Client: The target is a bacterial carrier domain-containing protein: MDAPELDSYIRRKFAEHAEVPEDELFQSGVTLADVVGRSPRMTNSIDLMESFARTANSLRKDHGIRVRLPALPLDTPLTEVVALFLAECERQQPGAVA

The starting nanobody, numbered sequentially along its chain, is: QVQLQESGGGLVQAGGSLRLSCAVSGSISSFYSMGWYRQAPGKQREFVASINNDGSTVYRDSVKGRFTISRDNAKNTVYLQMNSLKPEDTAVYYCNALEIYGGGGMSLIKYWGQGTQVTVSS

Computed backbone of the complex, before any changes:
Amino acid sequence: MDAPELDSYIRRKFAEHAEVPEDELFQSGVTLADVVGRSPRMTNSIDLMESFARTANSLRKDHGIRVRLPALPLDTPLTEVVALFLAECERQQPGAVA
Amino acid sequence: QVQLQESGGGLVQAGGSLRLSCAVSGSISSFYSMGWYRQAPGKQREFVASINNDGSTVYRDSVKGRFTISRDNAKNTVYLQMNSLKPEDTAVYYCNALEIYGGGGMSLIKYWGQGTQVTVSS
Repeated sequence: MDAPELDSYIRRKFAEHAEVPEDELFQSGVTLADVVGRSPRMTNSIDLMESFARTANSLRKDHGIRVRLPALPLDTPLTEVVALFLAECERQQPGAVA
Repeated sequence: QVQLQESGGGLVQAGGSLRLSCAVSGSISSFYSMGWYRQAPGKQREFVASINNDGSTVYRDSVKGRFTISRDNAKNTVYLQMNSLKPEDTAVYYCNALEIYGGGGMSLIKYWGQGTQVTVSS
């Protein structure tokens, strides 16, 4: 998959697992704390971490990509987290820069 | 114990205005953000607006330009000014607050109010 396809996949899968519409989730300035606030089913940070784990599992199952993210403060912008996912995916692709 | 109390709901004709208030027991300056959500019968609760502790605001697209969220830290109150109301704005409106705590900002508590009914007649 190329970078735009991976970016779209990651955003779609995370929005599915968070149960928040993608267009409400990927607005400028939305943080991890905002994700919890906007999700109808998330009540705490454990539920947030579960959604990231399910996204990582989707990447592994569908594309064989293993993503490990560092522990991140809840005021981290969501787009930075997606960028970390994408950077790890690109590192594992054939022809990736070391 | 943090408690959120909404007020200001009611019946209004389309094109009219209402101002919702959310009074907080405790200091609102300690929350990461406060916001408003709404739920119409048979529908999912949806985001309306939020205001962060730095004063930045976010709005649902369908209310941009019509609704304004603001806060008064001295009164521990968050407001939602709703102008140009439409029948599709009819819902129970809930105030919420997000508190980030713990080492490294890794934990979060979400608080909800009881809700206030807004009914917009055509």

Consultant: All the structures and binding effects here are computed, not measured.

Client: The first round makes G105L and M106L in the binder's CDR3. G105 has a backbone hydrogen bond to target L74, while M106 lies against target A71 and L72 and bonds to S45 through its backbone. What happens?

Consultant: The pair is expected to reduce affinity, so the start remains the parent, the design we build on. No reliable pose emerges. Branched leucines may fit this turn poorly, though either swap could be responsible.

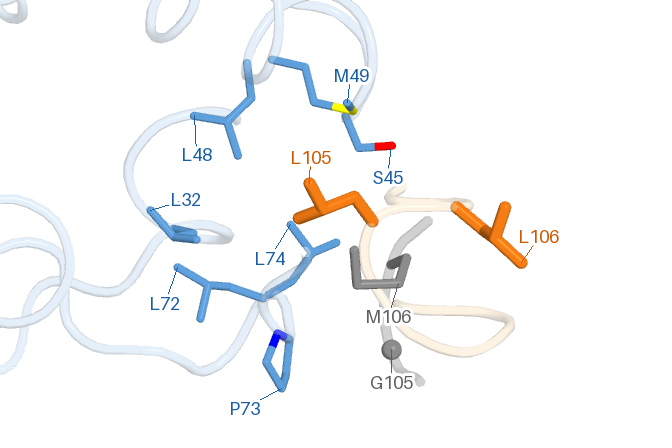
G105L and M106L near target S45, L72, P73 and L74, with old side chains gray, new ones orange and target residues blue. Throughout, dashed lines are the polar contacts of just the one model drawn; some don't hold up in repeat predictions, and the text doesn't count them.

Client: What about G104L with S107D? In the same loop, G104 grazes target P73, and S107 grazes target S45 and L74.

Consultant: Affinity is expected to stay about level, and the parent stays. The pose is uncertain, so this only tentatively suggests tolerance at these peripheral positions.

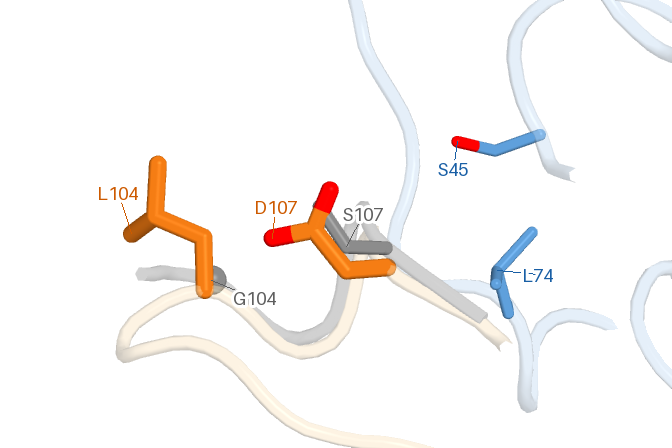
G104L and S107D with target S45 and L74.

Client: Next are V58A and L108R. V58, in CDR2, brushes target Q27 and R38; L108, in CDR3, nestles against target A33, V36 and L74.

Consultant: These are expected to reduce affinity and are dropped. The binding geometry is unresolved, but arginine would bring a charge into a nonpolar patch, making it the likelier culprit.

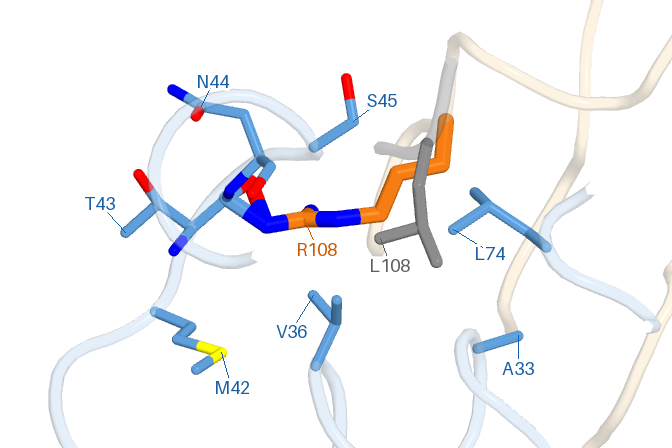
L108R among target A33, V36, S45 and L74.

Client: And Y32M with Y59E? CDR1's Y32 hydrogen-bonds to target T31 and rests on T31 and A33. CDR2's Y59 just reaches target Q27.

Consultant: Reduced affinity is expected, so neither is kept. There is no trustworthy pose to inspect. Methionine lacks tyrosine's hydroxyl and ring, which could matter, as could the new charge at 59.

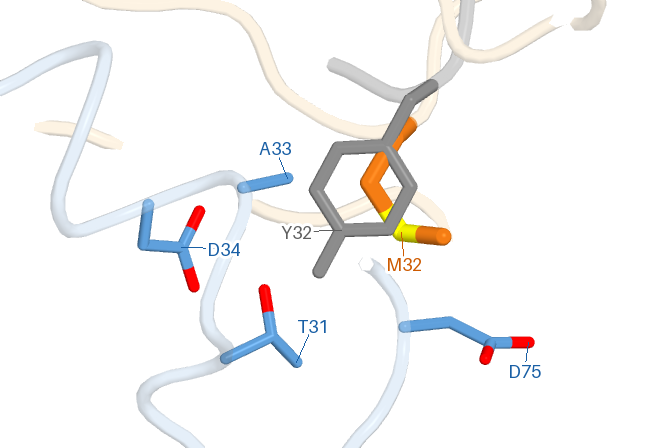
Y32M near target T31, A33 and D34.

Client: Now G105K and K110T, both in CDR3. G105 has its backbone bond to target L74. K110 hydrogen-bonds to the backbone of target V36, S39 and M42 and touches G37.

Consultant: Little change in affinity is expected, and the parent stands. T110 makes no lasting contact. K105 keeps the backbone bond, lies against target P73 and D75, and forms a salt bridge with D75, which binder I100 now touches too. A gain at 105 may offset a loss at 110.

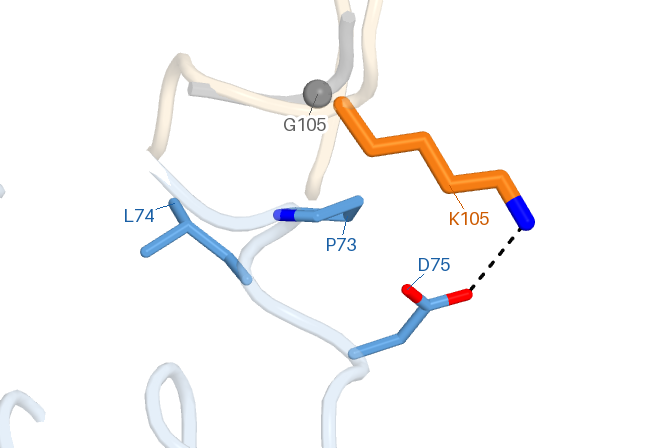
G105K beside target P73, L74 and D75.

Client: Suppose Y32N accompanies L108R, replacing the tyrosine on target T31 and A33 and the leucine on target A33, V36 and L74.

Consultant: That combination is expected to reduce affinity and is set aside. The model cannot place it with confidence. Both swaps put polar groups where there was nonpolar packing, a plausible cost.

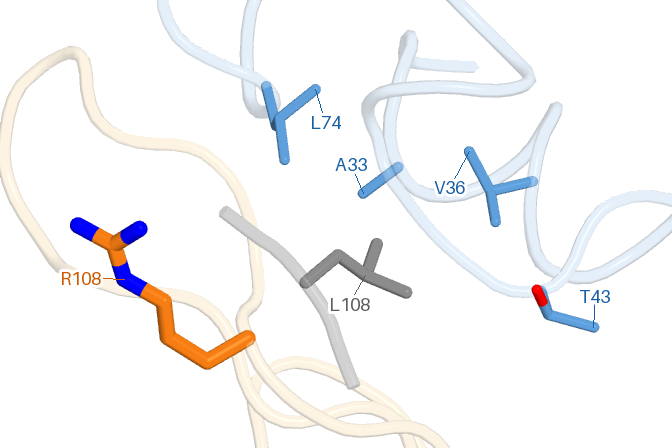
L108R, laid onto the parent's pose, with target A33, V36, T43 and L74.

Client: How do I100A and S107Y fare in CDR3? I100 sits against target A33 and L74, and S107 skims target S45 and L74.

Consultant: They are expected to reduce affinity, leaving the parent in place. With no dependable pose, I can only suggest that alanine is too short to cover the patch, or that tyrosine crowds its edge.

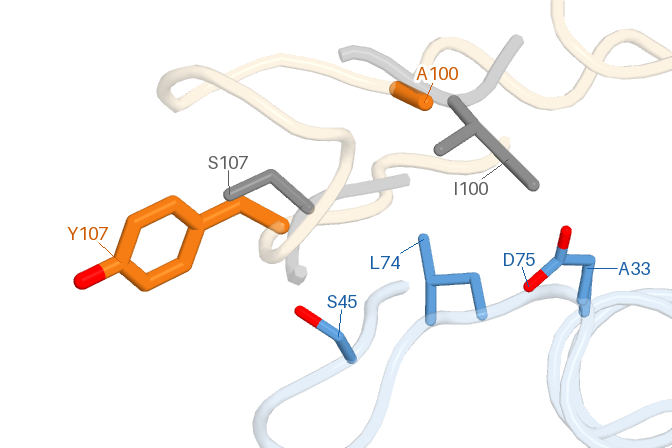
I100A and S107Y near target A33, S45, L74 and D75.

Client: Then come E99D and G105F in CDR3. E99 has no stable target contact, and G105 bonds to the backbone of target L74.

Consultant: We expect reduced affinity and keep neither. The pose is unsettled. Lysine was accommodated at 105, so any trouble there may come from bulky, less flexible side chains rather than from losing glycine.

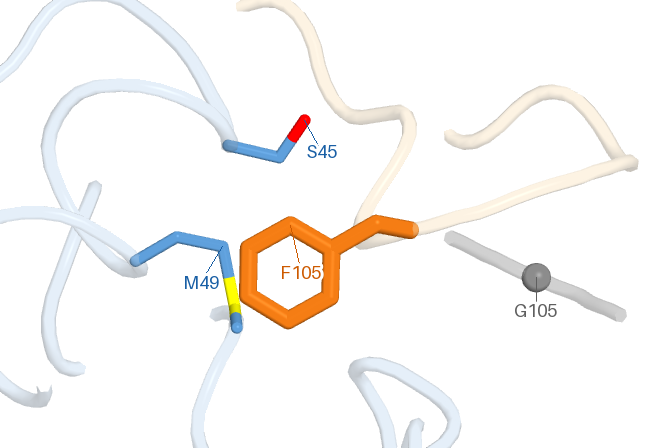
G105F, laid onto the parent's pose, near target S45 and M49.

Client: What of S33N with M106F? Binder S33, in CDR1, has no regular target contact. M106 touches target A71 and L72, with a backbone bond to S45.

Consultant: This pair is expected to enhance affinity and becomes the parent. F106 covers target P73 as well as A71 and L72, N33 lightly meets target A33, and binder L98 gains packing on A33. A flat ring probably suits that nonpolar loop, though the swaps' contributions cannot be separated.

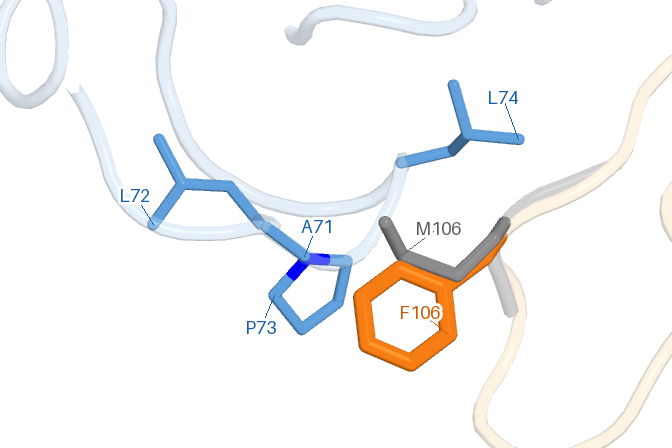
M106F against target A71, L72, P73 and L74.

Client: On that parent, what do S50T and K110H do? CDR2's S50 grazes target D34 and R38. K110 bonds to the backbone of target V36, S39, M42 and T43, and rests on V36, G37 and T43.

Consultant: They are expected to reduce affinity sharply and are discarded. No convincing pose results. Histidine probably cannot match lysine's reach to the backbone oxygens. The earlier K110T came with a new salt bridge that may have masked such a loss, but S50T could also contribute here.

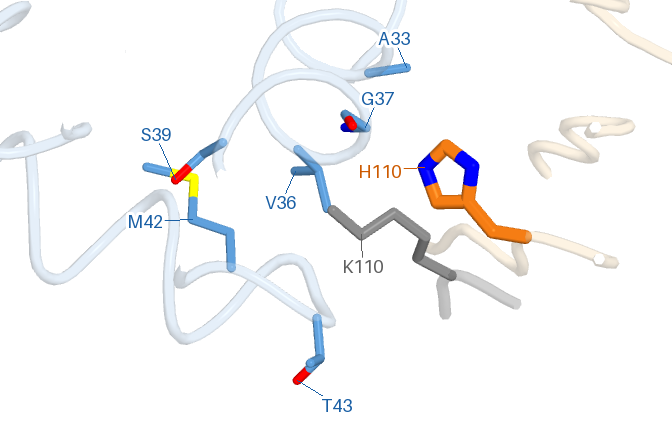
K110H near target V36, G37, S39, M42 and T43.

Client: Take N52P and I100V. CDR2's N52 just touches target D34, and I100 now only brushes target A33 and L74.

Consultant: Affinity is expected to be greatly reduced, so the parent holds. Such light contacts hardly explain it, and the pose is doubtful. Proline might distort CDR2, while valine offers less nonpolar surface.

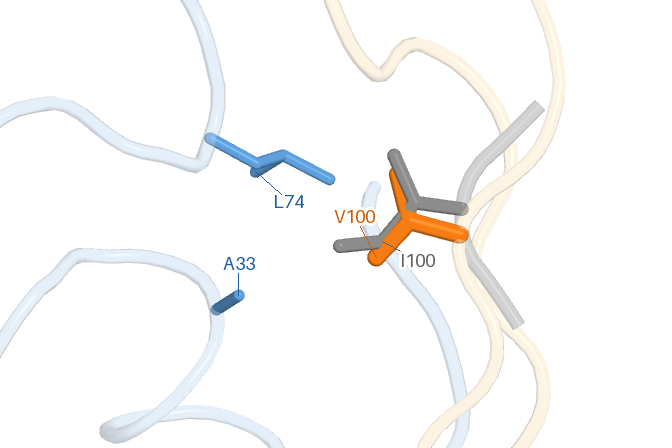
I100V with target A33 and L74.

Client: And L98S with I109E, in CDR3? L98 lies on target A33 and G37; I109 skims target T43.

Consultant: A large reduction in affinity is expected, and both are left behind. The complex cannot be modelled reliably. Serine would give up packing against the target's helix, and glutamate might disturb the binder's own loop.

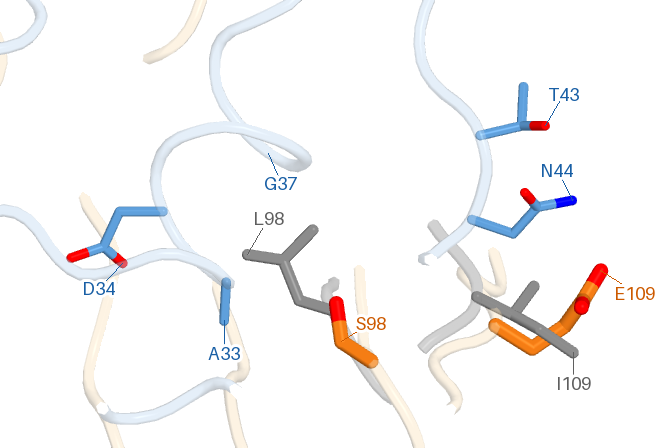
L98S and I109E near target A33, G37, T43 and N44.

Client: Another round pairs E99D with G104D. E99 still makes no steady contact, and G104 grazes target P73.

Consultant: Together they are expected to enhance affinity, giving a new parent. The contacts don't explain why. Neither aspartate holds on to the target, binder L98 loses its packing on target A33, and binder E46 approaches the like-charged target E24. An effect on CDR3's shape is one possibility.

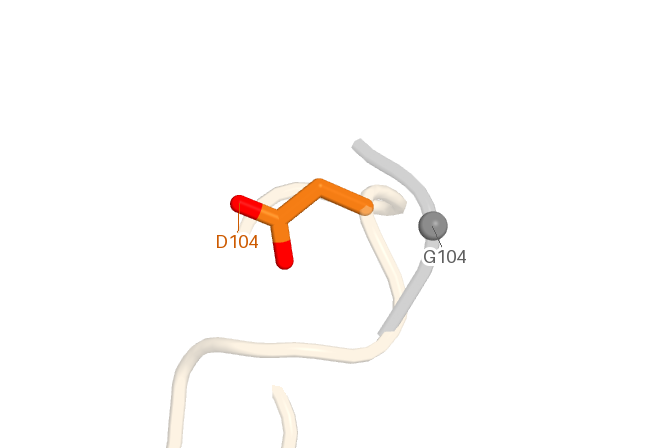
G104D, with no target residue close enough to be drawn.

Client: What follows from S107A and L108E? S107 brushes target S45 and L74. L108 now contacts target A33, V36, N44 and L74, and its backbone bonds to S45.

Consultant: These are expected to reduce affinity steeply and are not carried forward. The pose is unreliable. Like arginine, glutamate would put a charge in a largely nonpolar site, although L108 is never swapped alone.

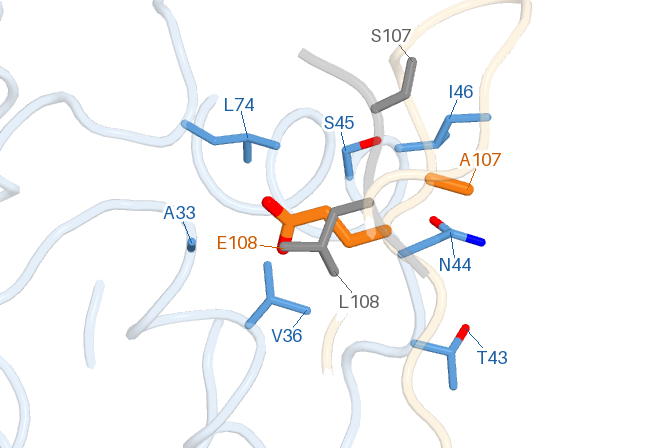
S107A and L108E, laid onto the parent's pose, near target A33, V36, S45 and L74.

Client: Consider F106H and I109F. F106 covers target A71, L72 and P73, with a backbone bond to S45. I109 lightly touches target T43 and N44.

Consultant: Here affinity is expected to be much reduced, and the parent stays. H106 keeps the bond but loses the packing, and F109 has no stable contact. Binder Y32 regains target T31 and A33, but binder N96 loses its bond to target G37, and L108 its bonds to target S45. Histidine's smaller, polar ring seems a poor match for this surface, though F109 may share the blame.

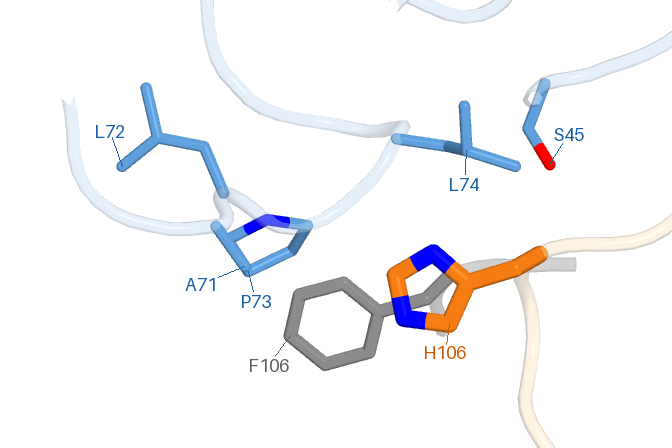
F106H with target S45, A71, L72 and P73.

Client: How about N52H and I100L? N52 now has no lasting contact, and I100 skims target A33 and L74.

Consultant: Enhanced affinity is expected, and this becomes the parent. H52 rests on target D34 and hydrogen-bonds to it, while L100 settles against target L74. Binder F47 gains packing and a backbone bond with target E24, V58 meets target G29, and binder E46 no longer sits near E24. Histidine's reach and leucine's different branching may both improve the fit.

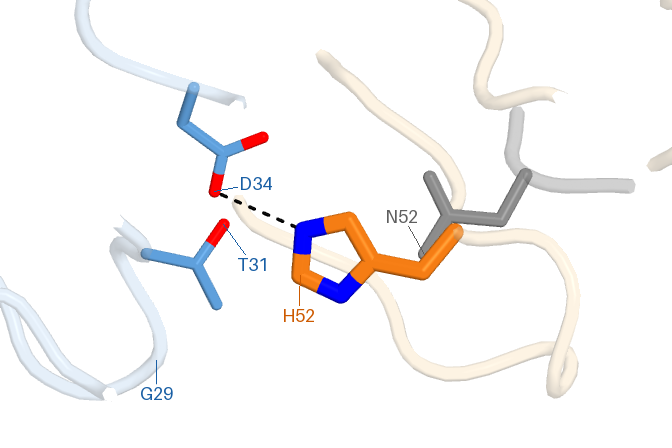
N52H with target G29, T31 and D34.

Client: And S107I with I109L? S107 grazes target S45 and L74, and I109 grazes target T43 and N44.

Consultant: The pair is expected to reduce affinity substantially and is dropped. The new residues make the same light contacts, but binder L100 loses its packing on target L74, and G105 its backbone bond there. The swaps may shift the loop enough to loosen its neighbors.

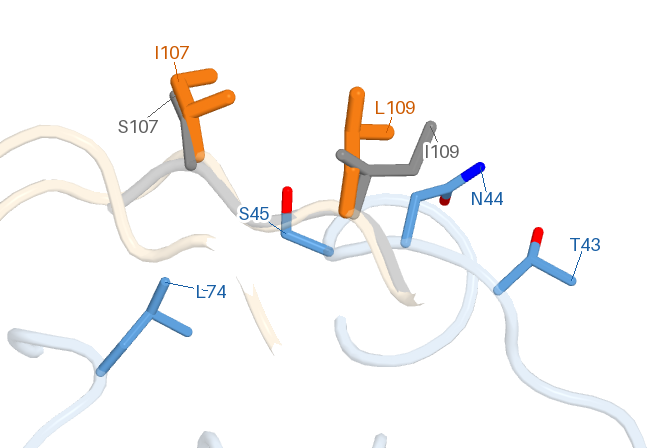
S107I and I109L near target T43, N44, S45 and L74.

Client: Which design comes out best?

Consultant: The one carrying S33N, N52H, E99D, I100L, G104D and M106F. It is expected to enhance affinity greatly over the start, and its modelled interface is confident: QVQLQESGGGLVQAGGSLRLSCAVSGSISSFYNMGWYRQAPGKQREFVASIHNDGSTVYRDSVKGRFTISRDNAKNTVYLQMNSLKPEDTAVYYCNALDLYGGDGFSLIKYWGQGTQVTVSS

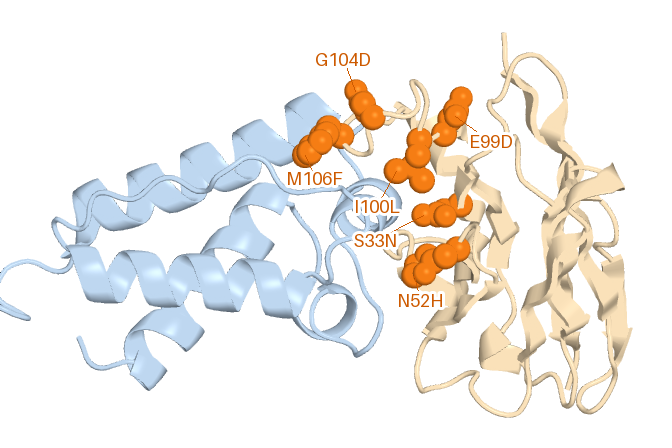
The whole final complex, with the target pale blue, the binder pale orange and side chains that differ from the start as orange spheres.

Client: So what does this target want from a binder?

Consultant: The predictions favor nonpolar CDR3 side chains: leucines at binder 98, 100 and 108 over the surface formed by target A33, V36, G37 and L74, and phenylalanine at 106 on target A71, L72 and P73. Backbone bonds from binder 105 to target L74, and from 106 and 108 to target S45, appear to hold that loop in place.

Around this core, they favor polar partners: lysine at binder 110 for the backbone of target V36, S39 and M42, histidine at 52 for target D34, serine at 50 for target R38, and arginine at 60 for target E24. The binder's framework aromatics Y37 and F47 also lie against target R38.

They disfavor charge at binder 108, shorter side chains at 98 and 100, histidine at 106 or 110, proline at 52, and leucine or phenylalanine at 105. Even the lightly touching binder I109 seems worth keeping, since every variant that replaces it is expected to reduce affinity sharply. All the swaps come in pairs, so each preference for a single position remains an inference.